Mutations in a minibinder against a bacterial YjcQ family protein

The target was a bacterial YjcQ family protein, possibly a single domain of it: MSYSNTIYRILKIIDLAFDQEGPFETNKLFPLEKLKISEKRLEVILKDLIDSNYILGIHFTEFDNGKCIIHCYDPCLTIKGMLFIEENSIMKRAYDTLVEARSWIPGY

The starting design was a 74-residue minibinder: NSEEAVKELLKSLARKLARYARRLKSPVSKNQLFEEAYDIVKGNPEYRELLIENIGDPKIAAEFREFIERKEAQ

Computed backbone of the complex, before any changes:
Amino acid sequence: MSYSNTIYRILKIIDLAFDQEGPFETNKLFPLEKLKISEKRLEVILKDLIDSNYILGIHFTEFDNGKCIIHCYDPCLTIKGMLFIEENSIMKRAYDTLVEARSWIPGY
Amino acid sequence: NSEEAVKELLKSLARKLARYARRLKSPVSKNQLFEEAYDIVKGNPEYRELLIENIGDPKIAAEFREFIERKEAQ
Repeated sequence: MSYSNTIYRILKIIDLAFDQEGPFETNKLFPLEKLKISEKRLEVILKDLIDSNYILGIHFTEFDNGKCIIHCYDPCLTIKGMLFIEENSIMKRAYDTLVEARSWIPGY
Repeated sequence: NSEEAVKELLKSLARKLARYARRLKSPVSKNQLFEEAYDIVKGNPEYRELLIENIGDPKIAAEFREFIERKEAQ
């Protein structure tokens, strides 16, 4: 399974989870066996998605021994995340048009 | 028609913004979504107004207007 396919599946899981009532257990929300990734890989991917502004509502508790606990309190997609999984090319082009117009504003 | 597509995107974003803001418990997450929506429309007053008009939920619309006022006062 490619990295980008794994990312797409994780974003789809988060999008579907938004319609469910939390809080979520991380191991039930993200089935590592089906995703074919380790727990550590999931941590890295989720951190990357947060840092890149694709997702919200997932937090981490880091311990001195390198252990990390993932908390899925309010998992949701950002608008960027929603558009990444959007398959409607017309909607994607509309978003690109808005972003392009925004880039002409002084200071951005 | 690209203008019609932009209007449909803004209506879709308004519905998602209202749905998410109604459910999200974290003020940090809600403000991040508001900031993202604001960044998309801040350069076009007509698009900003279209977004706000289509939120539909008066509580969420008022919260978004209050967010905009705080952003622009900085």

All structures were predicted, and every outcome was computed from their interfaces rather than measured.

1. With Lys16Tyr/Tyr20Leu, predicted binding was much stronger than for the starting design. In helix 1, Tyr16 kept the lysine's contact with target Met82, added Leu77 and Ile79, and hydrogen-bonded to the Leu77 backbone. Leu20 lay against target Phe18 and Cys76, giving up the old tyrosine's contacts with Asp15, Leu77 and Met82. A ring may cover this hydrophobic patch better from position 16, but neither mutation was tested alone. The candidate became the incumbent.

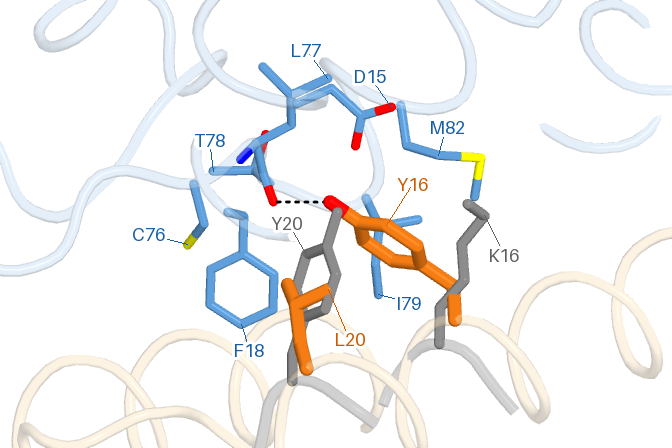
Lys16Tyr/Tyr20Leu near target Phe18, Leu77 and Met82, with old side chains gray, new ones orange and target residues blue. Each close-up shows one of several predicted models, with close polar atoms joined by dashes; only those that persist from model to model count as bonds in the text.

2. Glu36Asp was predicted to be severely damaging. From helix 2, the glutamate had rested against target Thr78 and Ile79 and hydrogen-bonded to the backbone of Ile79 and Lys80. With aspartate, the binder could not be placed reliably. The charge was unchanged, so the shorter side chain probably lacked the reach.

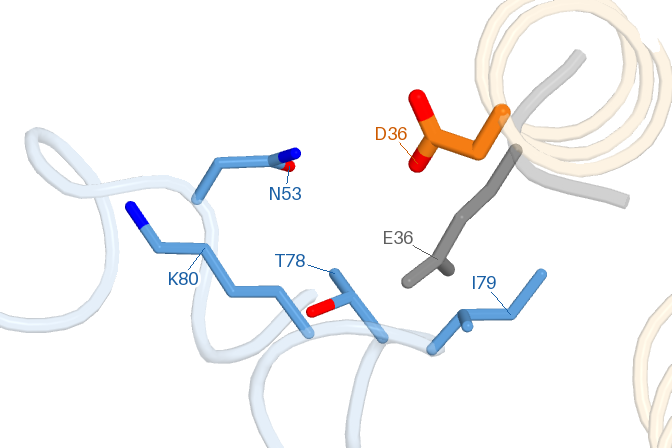
Glu36Asp beside target Thr78, Ile79 and Lys80.

3. Leu10Ala ranked far below the incumbent. This helix 1 leucine had only grazed target Leu98, alanine made no lasting contact, and binder Leu24 lost target Phe18. Such small changes hardly explained the drop; Leu10 may have supported the binder's own fold.

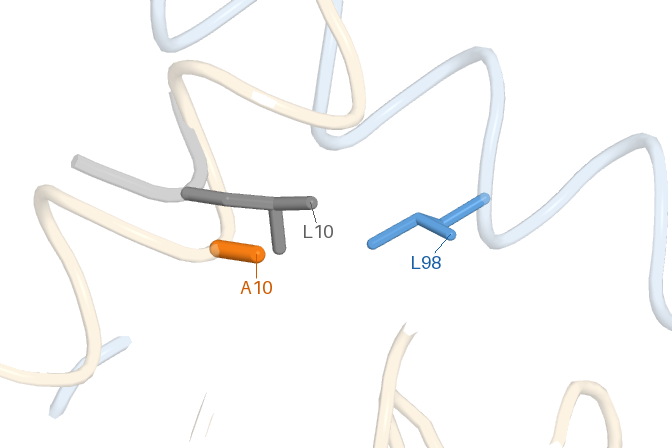
Leu10Ala near target Leu98.

4. Ile40Ala was computed to be highly unfavorable. The helix 2 isoleucine had nestled among target Ile79, Tyr95 and Leu98, and the candidate gave no dependable complex. A methyl group was presumably too small to fill that hydrophobic space.

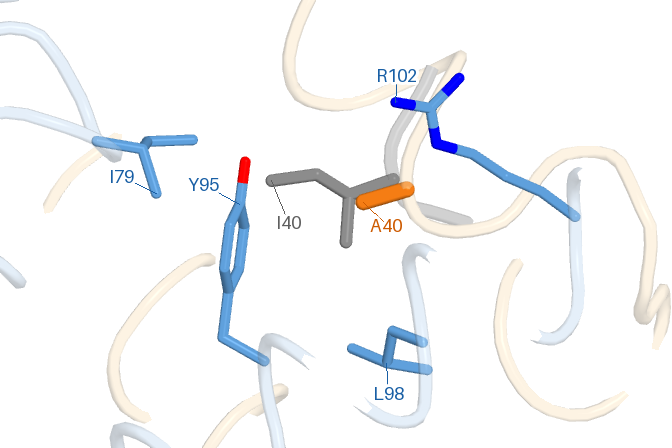
Ile40Ala among target Ile79, Tyr95 and Leu98.

5. The Leu20Trp candidate was expected to be a much weaker binder. Leucine had fitted against target Phe18 and Cys76, whereas tryptophan left the binding mode uncertain. The site had accommodated tyrosine in the starting design, but an indole may have been too bulky, especially alongside binder Tyr16.

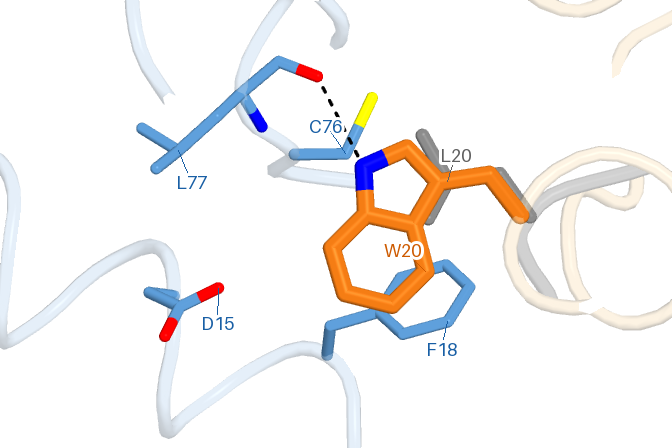
Leu20Trp with target Asp15, Phe18, Cys76 and Leu77.

6. Arg23Pro was predicted to be advantageous and was carried forward. The loop arginine had touched target Phe18, hydrogen-bonded to its backbone and formed a salt bridge with Asp19; proline merely brushed Glu21. Elsewhere, binder Ser12 gained a hydrogen bond to target Glu86, while hydrophobic contacts were both gained and lost. Proline may have stiffened the loop usefully, since the contacts alone did not explain the improvement.

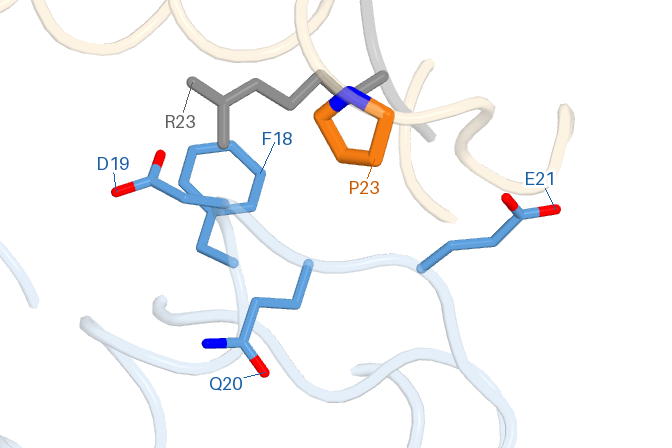
Arg23Pro beside target Phe18, Asp19 and Glu21.

7. Predicted binding was far weaker with Val6Ala/Pro23Glu. Val6 in helix 1 had met target Leu98, and Pro23 had lain near target Glu21, but the new complex was unreliable. Lost hydrophobic contact, a looser loop or repulsion from target Asp19 and Glu21 could each have contributed.

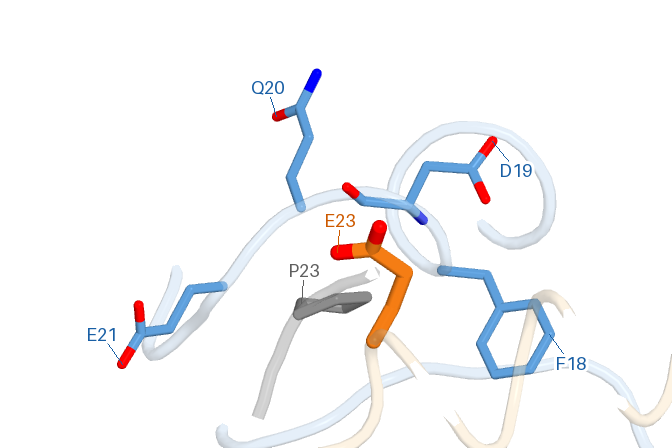
Pro23Glu overlaid on the incumbent's pose, near target Asp19 and Glu21.

8. Ser12Arg ranked much lower than the incumbent. The helix 1 serine had hydrogen-bonded to target Glu86 and touched Met91. Arginine found no stable partner, despite a charge complementary to Glu86, and binder Lys25 and Ser26 lost their hold on target Asp74. The long side chain may have shifted the whole binder.

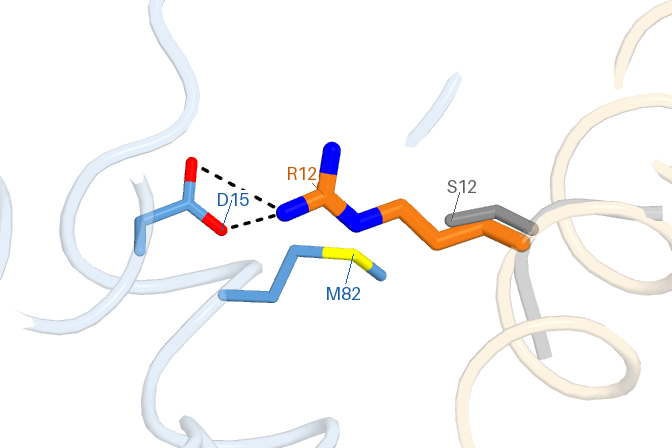
Ser12Arg near target Asp15 and Met82, with the earlier binder overlaid on the new pose.

9. Leu9Ile was computed to be strongly unfavorable. From helix 1, leucine had reached target Leu83, Met91, Ala94 and Tyr95, of which isoleucine kept only Leu83. The two are equal in size, so branching next to the backbone probably suited this pocket poorly.

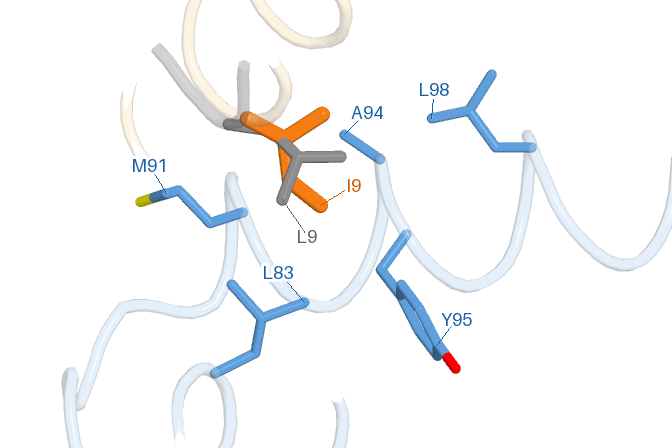
Leu9Ile among target Leu83, Met91, Ala94 and Tyr95.

10. Leu9Phe/Glu36Leu was predicted to be very damaging. No trustworthy arrangement replaced the incumbent's, in which Leu9 filled the pocket by target Tyr95 and Glu36 hydrogen-bonded to the target Ile79 backbone. Phenylalanine may have crowded the pocket, and a leucine side chain cannot hydrogen-bond, but this candidate did not separate the effects.

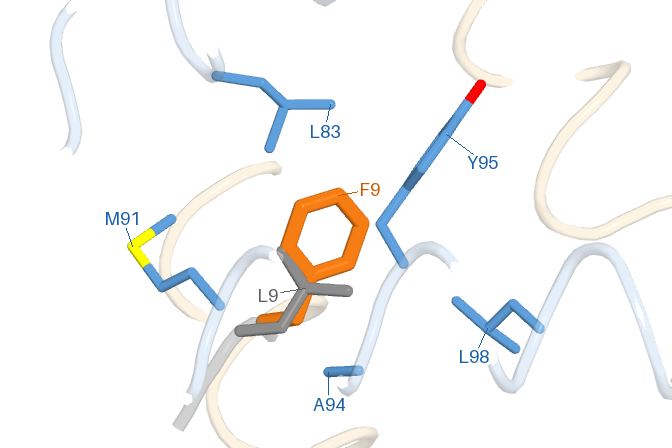
Leu9Phe with target Leu83, Met91, Ala94 and Tyr95.

11. Asn44Phe was predicted to be tolerated, ranking about level with the incumbent, and was not kept. The loop asparagine had made no consistent contact, while phenylalanine lay against target Leu98, Ala101, Arg102 and Ile105. Covering more surface here brought no clear benefit, for reasons the contacts did not reveal.

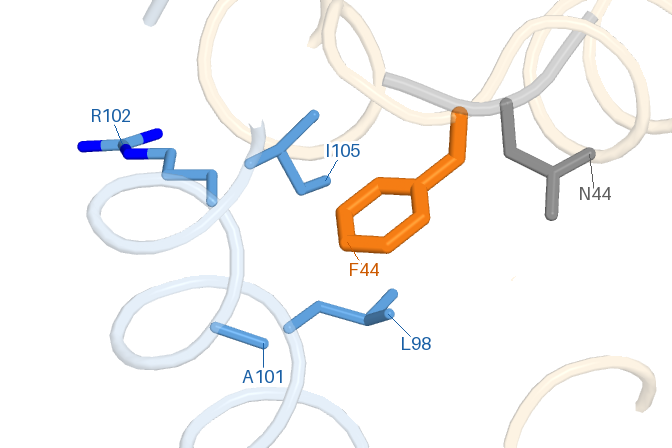
Asn44Phe beside target Leu98, Ala101, Arg102 and Ile105.

12. A much weaker binder was expected from Leu33Tyr/Ala37Tyr. In helix 2, Leu33 had contacted target Phe18, Leu56 and Thr78; Tyr33 kept only Leu56 and added Cys76. Tyr37 pressed against target Ile79, which alanine had scarcely reached. Helix 1 lost contacts too, suggesting that the rings together disturbed the binder's seating.

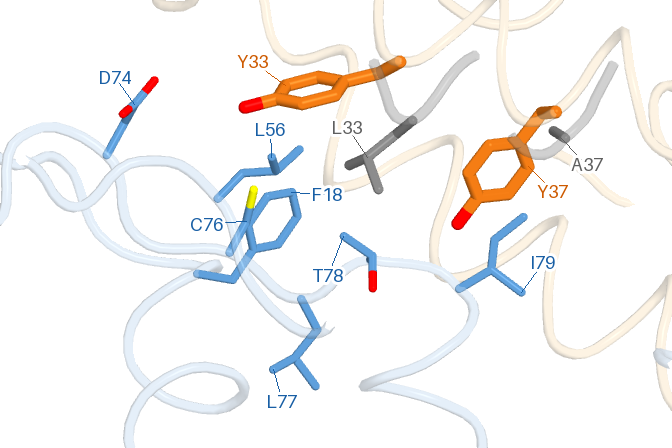
Leu33Tyr/Ala37Tyr near target Phe18, Leu56, Cys76 and Ile79.

13. Leu20Trp, now on the incumbent carrying Pro23, again ranked far lower. Leucine had leaned on target Phe18, and with tryptophan the binder had no convincing placement. The altered loop apparently made no extra room for an indole.

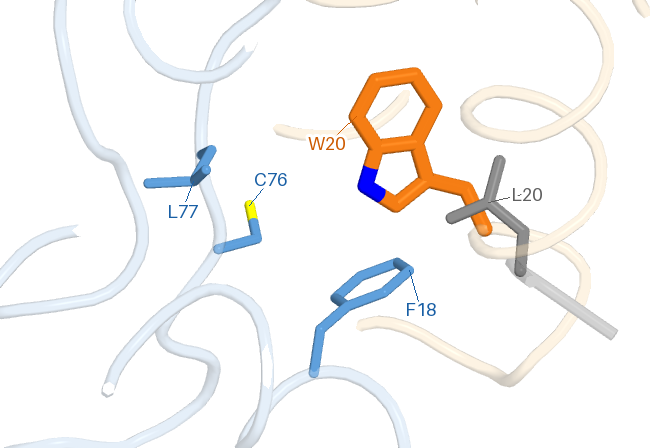
Leu20Trp beside target Phe18, Cys76 and Leu77.

14. Glu8Thr left predicted binding essentially unchanged, and the incumbent stayed. Both side chains touched target Met91 from helix 1, suggesting that the charge mattered little. Binder Ser12 lost its hydrogen bond to target Glu86 without evident cost.

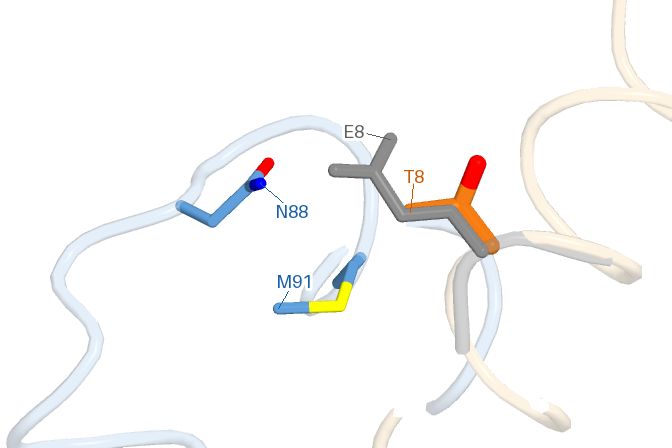
Glu8Thr near target Asn88 and Met91.

15. Tyr16Asp/Ser29Thr was computed to be very unfavorable. Tyr16 had covered target Phe18, Leu77 and Met82, and Ser29 in helix 2 had hydrogen-bonded to target Asp74. The new complex was too uncertain to interpret. A carboxylate on that hydrophobic patch was a plausible cause, though the threonine may have contributed.

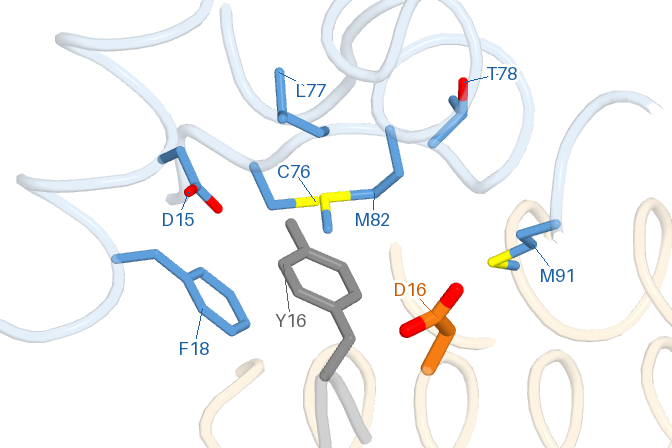
Tyr16Asp with target Phe18, Leu77 and Met82.

16. Predicted binding became much weaker with Glu36Phe. Glutamate had hydrogen-bonded to the target Ile79 backbone, and the candidate found no well-defined position. As with aspartate, losing that bond was a likely reason, here perhaps compounded by bulk.

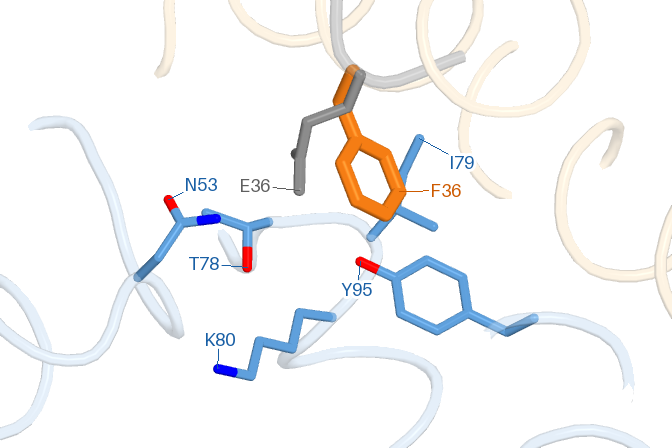
Glu36Phe overlaid on the incumbent's pose, near target Thr78, Ile79 and Lys80.

17. Leu13Val ranked higher and became the incumbent. Both residues contacted target Ile79 from helix 1. Binder Glu36 gained a hydrogen bond to target Tyr95 and binder Lys42 reached target Arg102, while binder Ala5 lost target Ile90. The smaller side chain may have let helix 2 settle more closely.

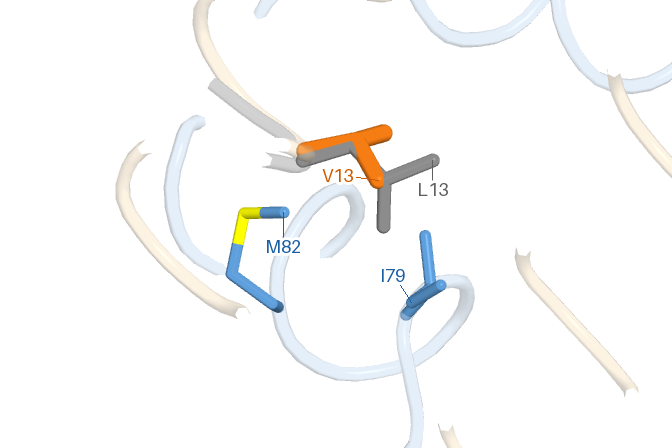
Leu13Val beside target Ile79 and Met82.

18. Glu36Leu on its own was predicted to be highly damaging. Glutamate had hydrogen-bonded to target Tyr95 and the backbone of Ile79 and Lys80; leucine yielded no credible complex. Together with the aspartate and phenylalanine results, this suggested that the site needed both a hydrogen-bond acceptor and sufficient length.

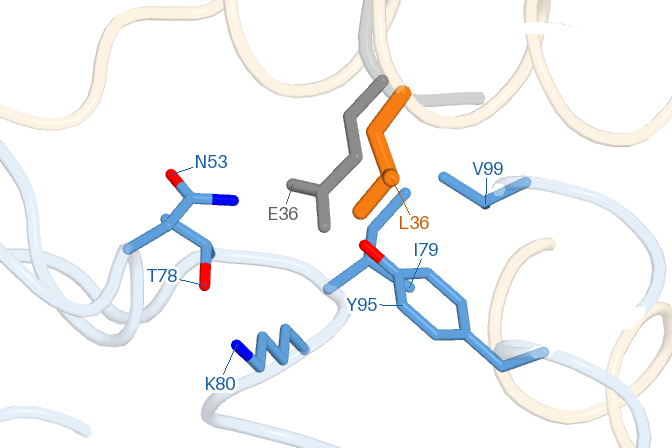
Glu36Leu overlaid on the incumbent's pose, near target Ile79, Lys80 and Tyr95.

The best design carried Leu13Val/Lys16Tyr/Tyr20Leu/Arg23Pro, ranked far above the start and had a confidently predicted interface: NSEEAVKELLKSVARYLARLARPLKSPVSKNQLFEEAYDIVKGNPEYRELLIENIGDPKIAAEFREFIERKEAQ

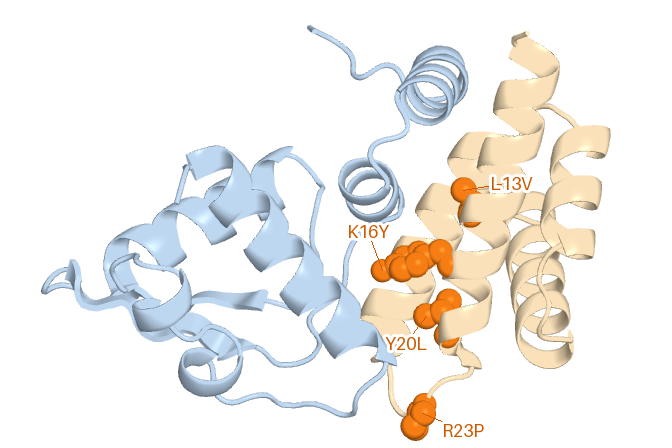
The final complex, with the target pale blue, the binder pale orange and side chains that differ from the start as orange spheres.

The predictions favored a binder with glutamate at 36, reaching the backbone of target Ile79 and Lys80, amid closely fitted hydrophobic side chains. These were leucine at 9 for target Leu83, Met91, Ala94 and Tyr95, isoleucine at 40 for Ile79, Tyr95 and Leu98, and valine at 13 for Ile79. Around target Phe18, they favored binder Tyr16 and Leu20 as a pair, with proline at 23. The best design also retained Leu10, a small residue at 12, and polar contacts from Lys25, Ser26 and Ser29 to target Asp74.

The predictions argued against shortening binder Glu36 or making it nonpolar, alanine at 10 or 40, isoleucine at 9, arginine at 12, tryptophan at 20, and paired tyrosines at 33 and 37. Threonine at 8 and phenylalanine at 44 were tolerated without gain. Overall, they favored precise side-chain length and shape over added bulk.